Interviewer: A phenylalanine sits beside a glycine on one helix of our target, a bacterial aspartyl protease, and a 65-residue minibinder is modelled against it.

The target is MKMGRTTEKVKIANFGDQLKAAEGIIKHSDIRTAEVEAIVDTGATYLCLPPEVIQRLGLVFHTEVVVATANGYVTRRLYLGAKAEIQGRSTLVTVMENDLKTPPLIGYILLEELDFVVDAKTKKIIPNPVHEGKWVADLY

The starting binder is MKIKYKGYTIYFFPKKRTKELIVFILIPKRNSPAVIAFDLNDPKKTLIKKVKQFIDETIEKVENQ

Co-folded model of the target and the binder:
Amino acid sequence: MKMGRTTEKVKIANFGDQLKAAEGIIKHSDIRTAEVEAIVDTGATYLCLPPEVIQRLGLVFHTEVVVATANGYVTRRLYLGAKAEIQGRSTLVTVMENDLKTPPLIGYILLEELDFVVDAKTKKIIPNPVHEGKWVADLY
Amino acid sequence: MKIKYKGYTIYFFPKKRTKELIVFILIPKRNSPAVIAFDLNDPKKTLIKKVKQFIDETIEKVENQ
Repeated sequence: MKMGRTTEKVKIANFGDQLKAAEGIIKHSDIRTAEVEAIVDTGATYLCLPPEVIQRLGLVFHTEVVVATANGYVTRRLYLGAKAEIQGRSTLVTVMENDLKTPPLIGYILLEELDFVVDAKTKKIIPNPVHEGKWVADLY
Repeated sequence: MKIKYKGYTIYFFPKKRTKELIVFILIPKRNSPAVIAFDLNDPKKTLIKKVKQFIDETIEKVENQ
């Protein structure tokens, strides 16, 4: 049953390319980007993307992590260099590579950094209502 | 913050919620920058020293071979 699963549009850019464009080293049209519809999954830690999206973006391998599953432990790769945008808010994110069968996922770190919450009624992400629609970055 | 070191342009982006420092090193002869994450617990001067050491010991060795 797929009712109750919600997706959000995530725009992703290679932030290294954005920095090179700002330095005049490449044209803005050369910045590698992708757009995905990702499932909101607050049980996930990271923004999760399939391998072909990570390769298209040119993200940089960082490390491997072992994650626990119902069927044991699996190894997943983490990548750096992505700038992700949801509803006009953007931040640098660590990306975890998922398998080919898993759709993209929005984990809790990205939601918290962009100051979004999941609306309990609609299951959509919305700006944190405690902050009255203003983006409040964590200053700790 | 942006600094230059040995012809590399280096950008620093602190991520306080995750306690990480994300560092982009623009390498003149390569399309892709080096991107590394450090623990944000160290003082700023120590983190800059670690980045320069990474450049000297890792990036420079590859670029000069």

How should we read what follows?

Designer: Every structure, and every gain, loss or tie, is calculated rather than measured. That phenylalanine is the target's F15. Each round mutates the parent, the best design so far, and is compared with it.

Interviewer: We begin with T9→I + F13→H + R17→N.

Designer: Computed binding goes down. H13 still meets the target's F15 and L92 but leaves L19, and N17 gives up the salt bridge to target E112. I9's closer contact with target E23 apparently cannot compensate.

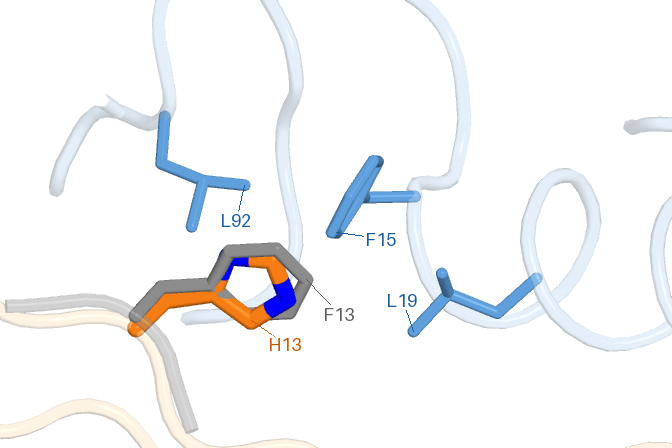
F13→H near target F15, L19 and L92, with the old side chain gray, the new one orange and target residues blue. Here and below, any dashes link polar atoms that lie close in one sampled model; the text follows the consensus of the predictions, so the two can differ.

Interviewer: What about K15→D + R17→N + P33→K?

Designer: Predicted affinity is far lower, with no reliable placement of the binder. K15 normally pairs with target E113 and hydrogen-bonds to T91 and L92, so an aspartate there plausibly brings repulsion instead.

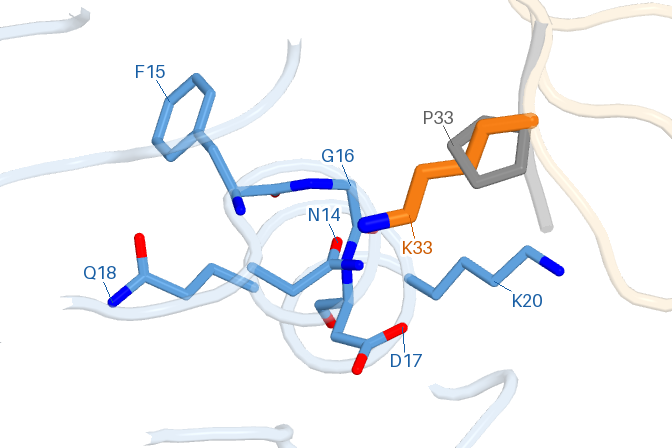
P33→K, overlaid on the parent's pose, near target N14, G16 and K20.

Interviewer: And R17→W + L26→I + R30→Q?

Designer: Computed binding holds level, so the parent stays. W17 trades its salt bridge for broad contact with target Y108, I109, E112 and E113, while I26 loses target L19. These may offset each other.

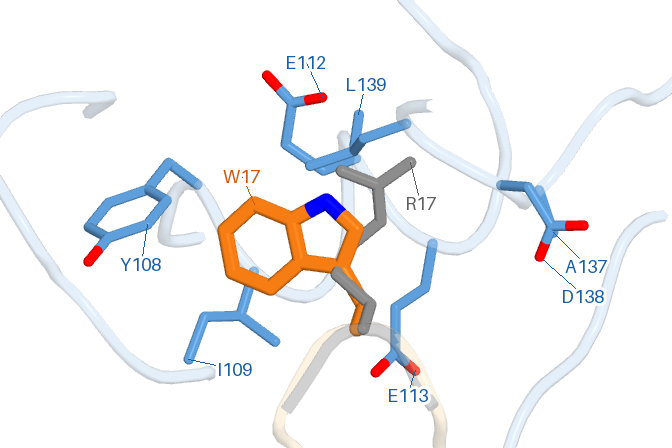
R17→W beside target Y108, I109, E112 and E113.

Interviewer: Next is R17→E + F24→W + I27→A.

Designer: Computed binding goes down sharply, and the pose becomes uncertain. The parent's F24 nestles among target F15, G16, L19, G81 and L92, where tryptophan may be too large. E17 could also repel target E112.

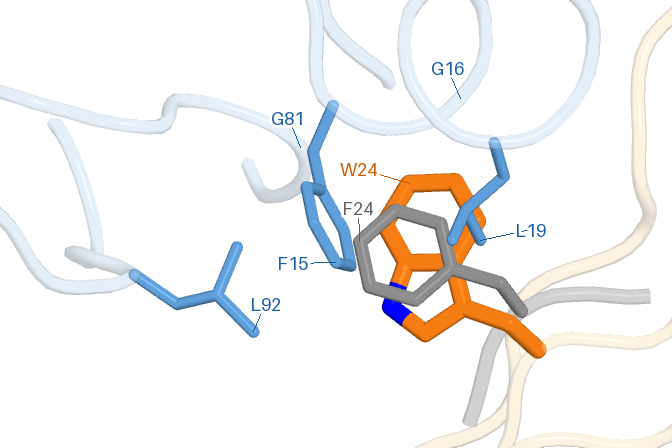
F24→W among target F15, G16, L19, G81 and L92.

Interviewer: How does R17→N + N31→Y + P33→Y fare?

Designer: Predicted affinity is higher, making this the new parent. Proline touched only the target's G16; Y33 also reaches V60 and hydrogen-bonds to N14. Y31 swaps a backbone bond to target K20 for contact with I25, and N17 moves to target E113. The tyrosines' added coverage may help, though neither is isolated.

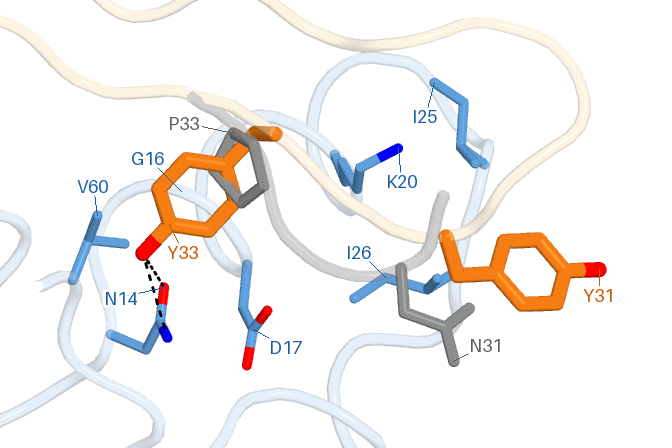
P33→Y and N31→Y near target N14, G16, I25 and V60.

Interviewer: Then N17→D + F24→Y + Y31→F?

Designer: Predicted affinity is lower. Y24 loses target G81 and L92, suggesting that a hydroxyl fits this nonpolar spot poorly, and D17 puts negative charge beside target E113. F31 keeps contact with target I25.

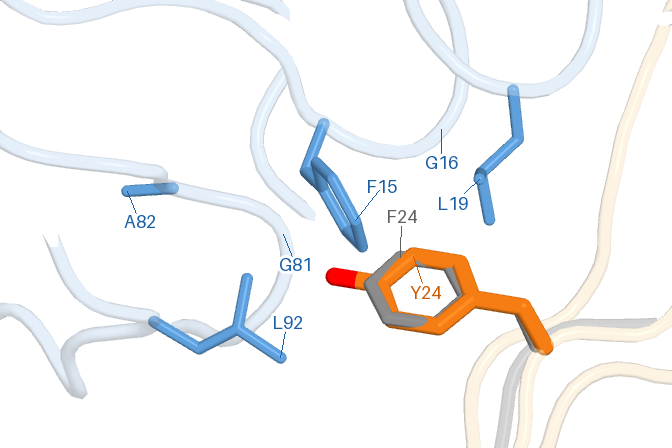
F24→Y near target F15, L19, G81 and L92.

Interviewer: What follows from K2→G + F12→Y + R30→M?

Designer: Computed binding is essentially unchanged, and we keep the parent. G2 drops the salt bridge to target E23, which therefore seems dispensable. Positions 12 and 30 make no lasting contact before or after.

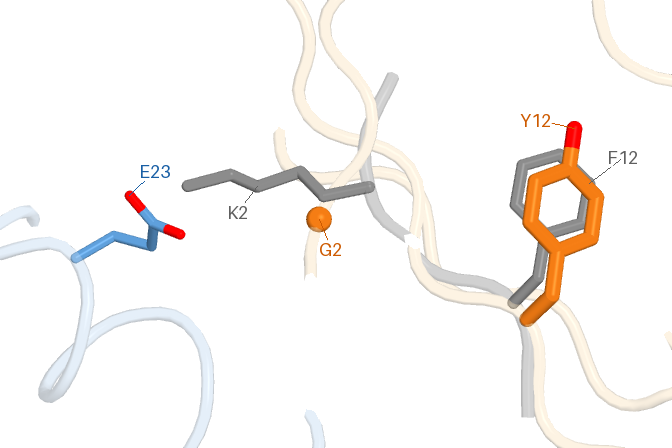
K2→G and F12→Y, shown with target E23.

Interviewer: Now K16→Q + F24→I + Y33→L.

Designer: Predicted affinity is much lower, with no trustworthy pose. K16 only grazed target D138, so the lost rings are likelier causes: isoleucine may underfill F24's place, and leucine cannot hydrogen-bond to target N14.

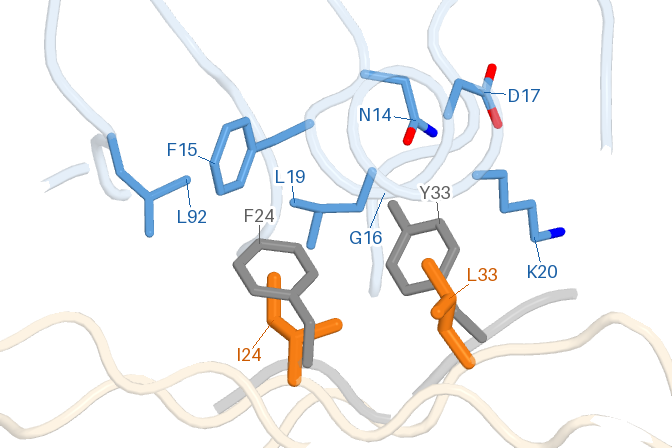
Y33→L and F24→I near target N14, F15, G16 and L92.

Interviewer: And F13→Y + K15→R + Y33→W?

Designer: Computed binding goes down. R15 preserves the salt bridge to target E113, but Y13 loses target Y140, and W33 leaves target N14 and V60 for L19 and K20. Similar chemistry need not give the same fit.

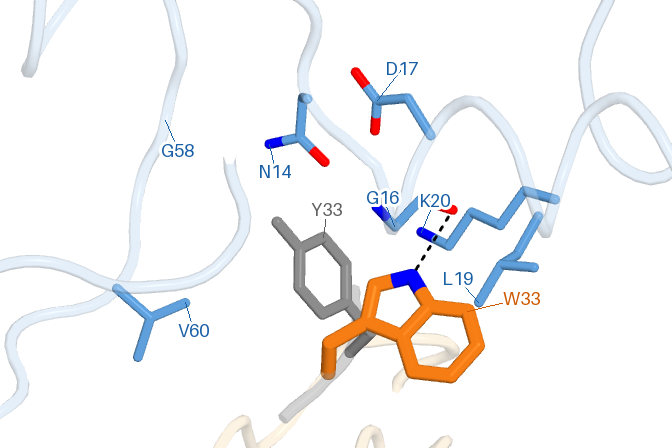
Y33→W near target N14, G16, L19, K20 and V60.

Interviewer: What happens with P14→L + R30→K + I36→S?

Designer: Computed binding goes up, and this becomes the parent. Leucine has the backbone NH that proline lacks, and L14 forms a backbone-to-backbone hydrogen bond with Y140, the target's last residue. K30 gains a salt bridge to target D30, while S36 only brushes the surface. The credit stays with the set.

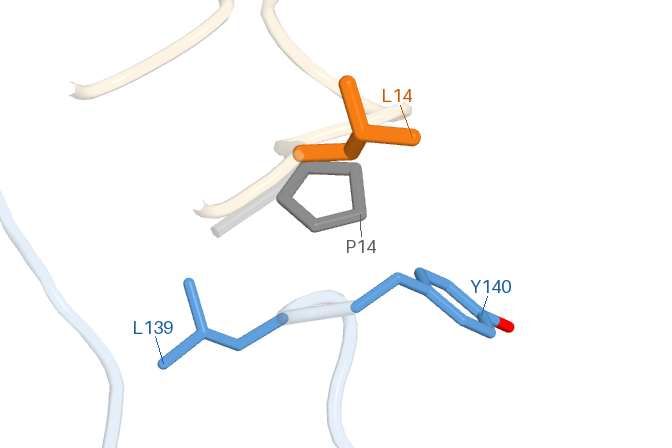
P14→L beside target L139 and Y140.

Interviewer: Next, L14→K + F24→Y + L26→A.

Designer: Predicted affinity is far lower. K14 loses the bond to target Y140, Y24 again misses target G81 and L92, and A26 no longer reaches target L19, K20 or E23. The losses probably add up.

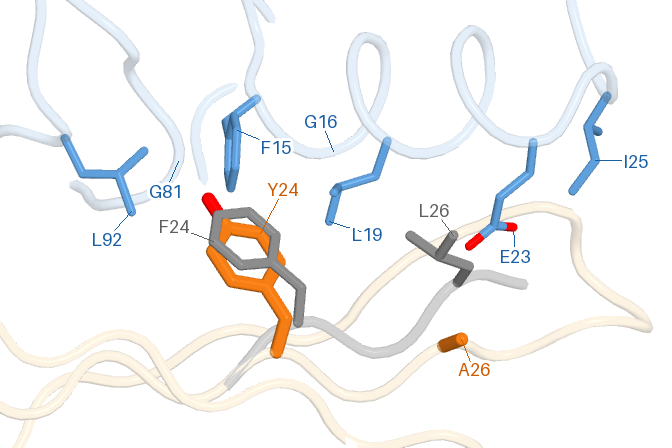
F24→Y and L26→A near target F15, L19, E23 and L92.

Interviewer: How about F13→E + K15→I + L26→R?

Designer: Computed binding goes down steeply. E13 places a charge against the target's nonpolar F15 and L92, and I15 cannot form the salt bridge to target E113. R26 gains one with target E23 but abandons L19. The backbone bonds to target D138 and Y140 also disappear.

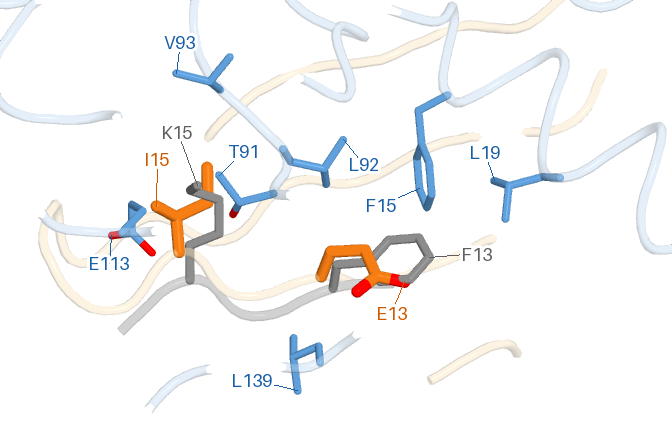
K15→I and F13→E near target F15, L92 and E113.

Interviewer: And Y11→F + F24→W + I27→K?

Designer: Predicted affinity is much lower, and no dependable complex emerges. F11 lacks the hydroxyl that bonded to target E23, and tryptophan may again crowd position 24. I27 bonded to target K20 through its backbone, so its part is unclear.

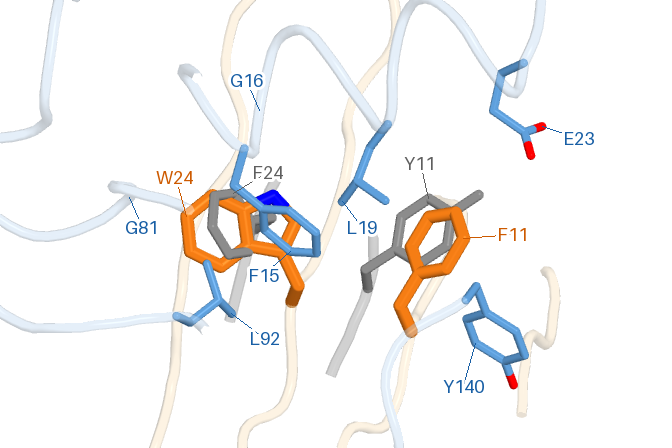
F24→W and Y11→F near target F15, L19, E23 and L92.

Interviewer: What does L14→V + F24→R + L26→V do?

Designer: Computed binding goes far down, leaving the pose unresolved. Arginine would bring charge into the nonpolar patch around target F15, probably at a high cost, and the valines shorten side chains that met target Y140 and L19.

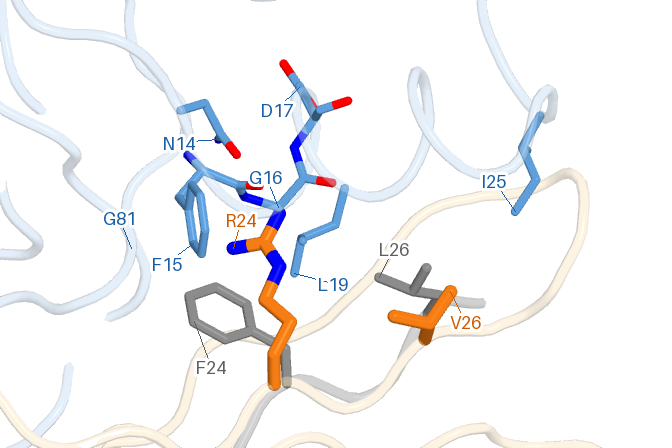
F24→R and L26→V, overlaid on the parent's pose, near target F15, L19 and G81.

Interviewer: Then K16→M + L26→Q + Y33→Q?

Designer: Predicted affinity is far lower, again without a credible pose. Polar glutamines replace side chains lying against target L19 and V60, which may explain it. K16's contact with target Y140 could matter too.

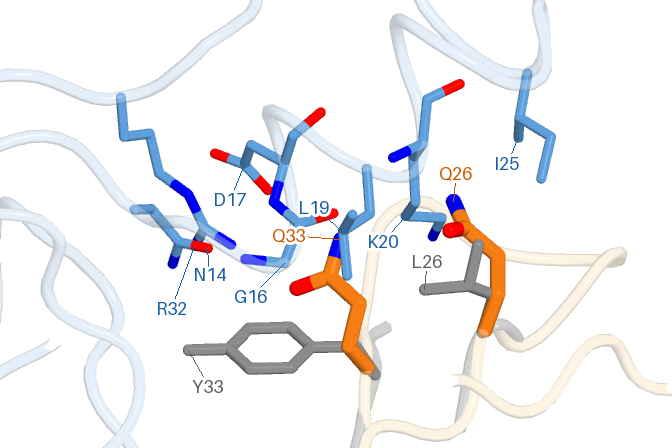
Y33→Q and L26→Q, overlaid on the parent's pose, near target N14, L19 and K20.

Interviewer: What about L14→P + K30→R + Y33→V?

Designer: Predicted affinity is about the same, so the parent remains. Yet P14 loses target Y140, R30 loses target D30, and V33 touches only target G16 and K20. Binder P28 and Y31 pick up target I25, but the contacts don't fully explain the tie.

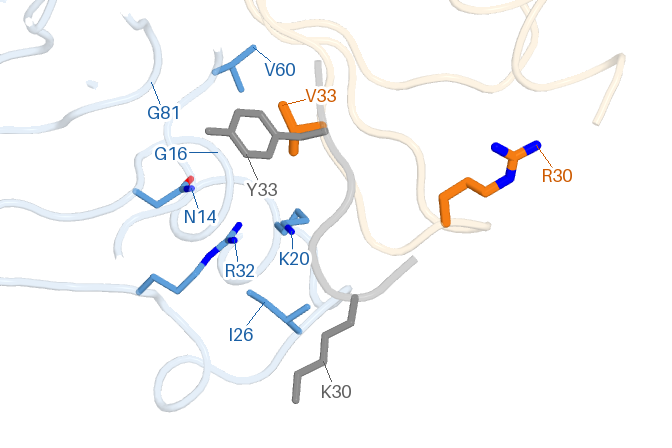
Y33→V and K30→R near target N14, G16, K20 and V60.

Interviewer: And T9→K + Y31→N + Y33→T?

Designer: Computed binding stays level, and the parent stands. K9 adds a salt bridge to target E23, while N31 retains only target R32 and T33 only target G16. The new pair may offset those losses; evidently neither tyrosine is indispensable.

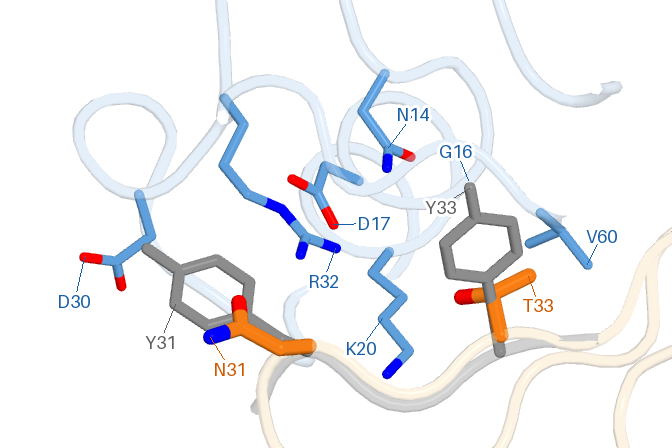
Y33→T and Y31→N near target N14, G16, D30 and R32.

Interviewer: Which design comes out best overall?

Designer: The one carrying P14→L + R17→N + R30→K + N31→Y + P33→Y + I36→S. Its predicted affinity is far higher than the starting binder's, and its modelled interface is confident.

Its sequence is MKIKYKGYTIYFFLKKNTKELIVFILIPKKYSYAVSAFDLNDPKKTLIKKVKQFIDETIEKVENQ

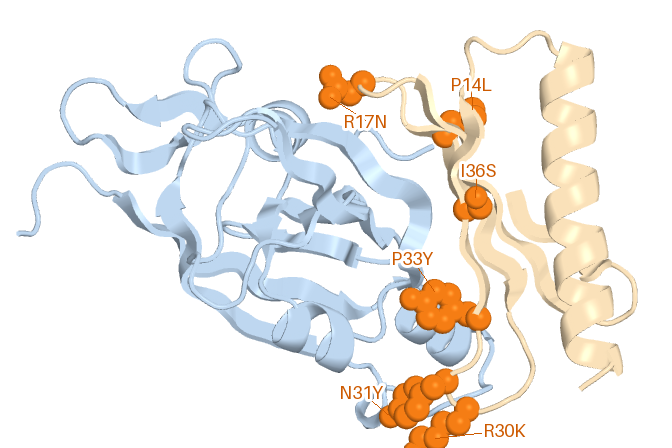
The final complex, with the target pale blue, the binder pale orange and side chains that differ from the start as orange spheres.

Interviewer: So what does this target want from a binder?

Designer: The predictions favor a nonpolar center over the target's F15, L19 and L92, supplied by binder F13, F24 and L26. Every round replacing F13 or F24 fares worse, although other mutations always come along. Around that center they favor K15, a positive charge facing target E113, and Y11, whose hydroxyl bonds to target E23.

The edges look more flexible. The best design uses L14 to pair with the backbone of target Y140, K30 to meet target D30, Y31 to reach target R32, and Y33 to span target N14 and V60, but alternatives can tie. The predictions argue against charged or polar replacements in the center, resizing the ring at 24, and acids at 15 or 17, facing the target's E112 and E113.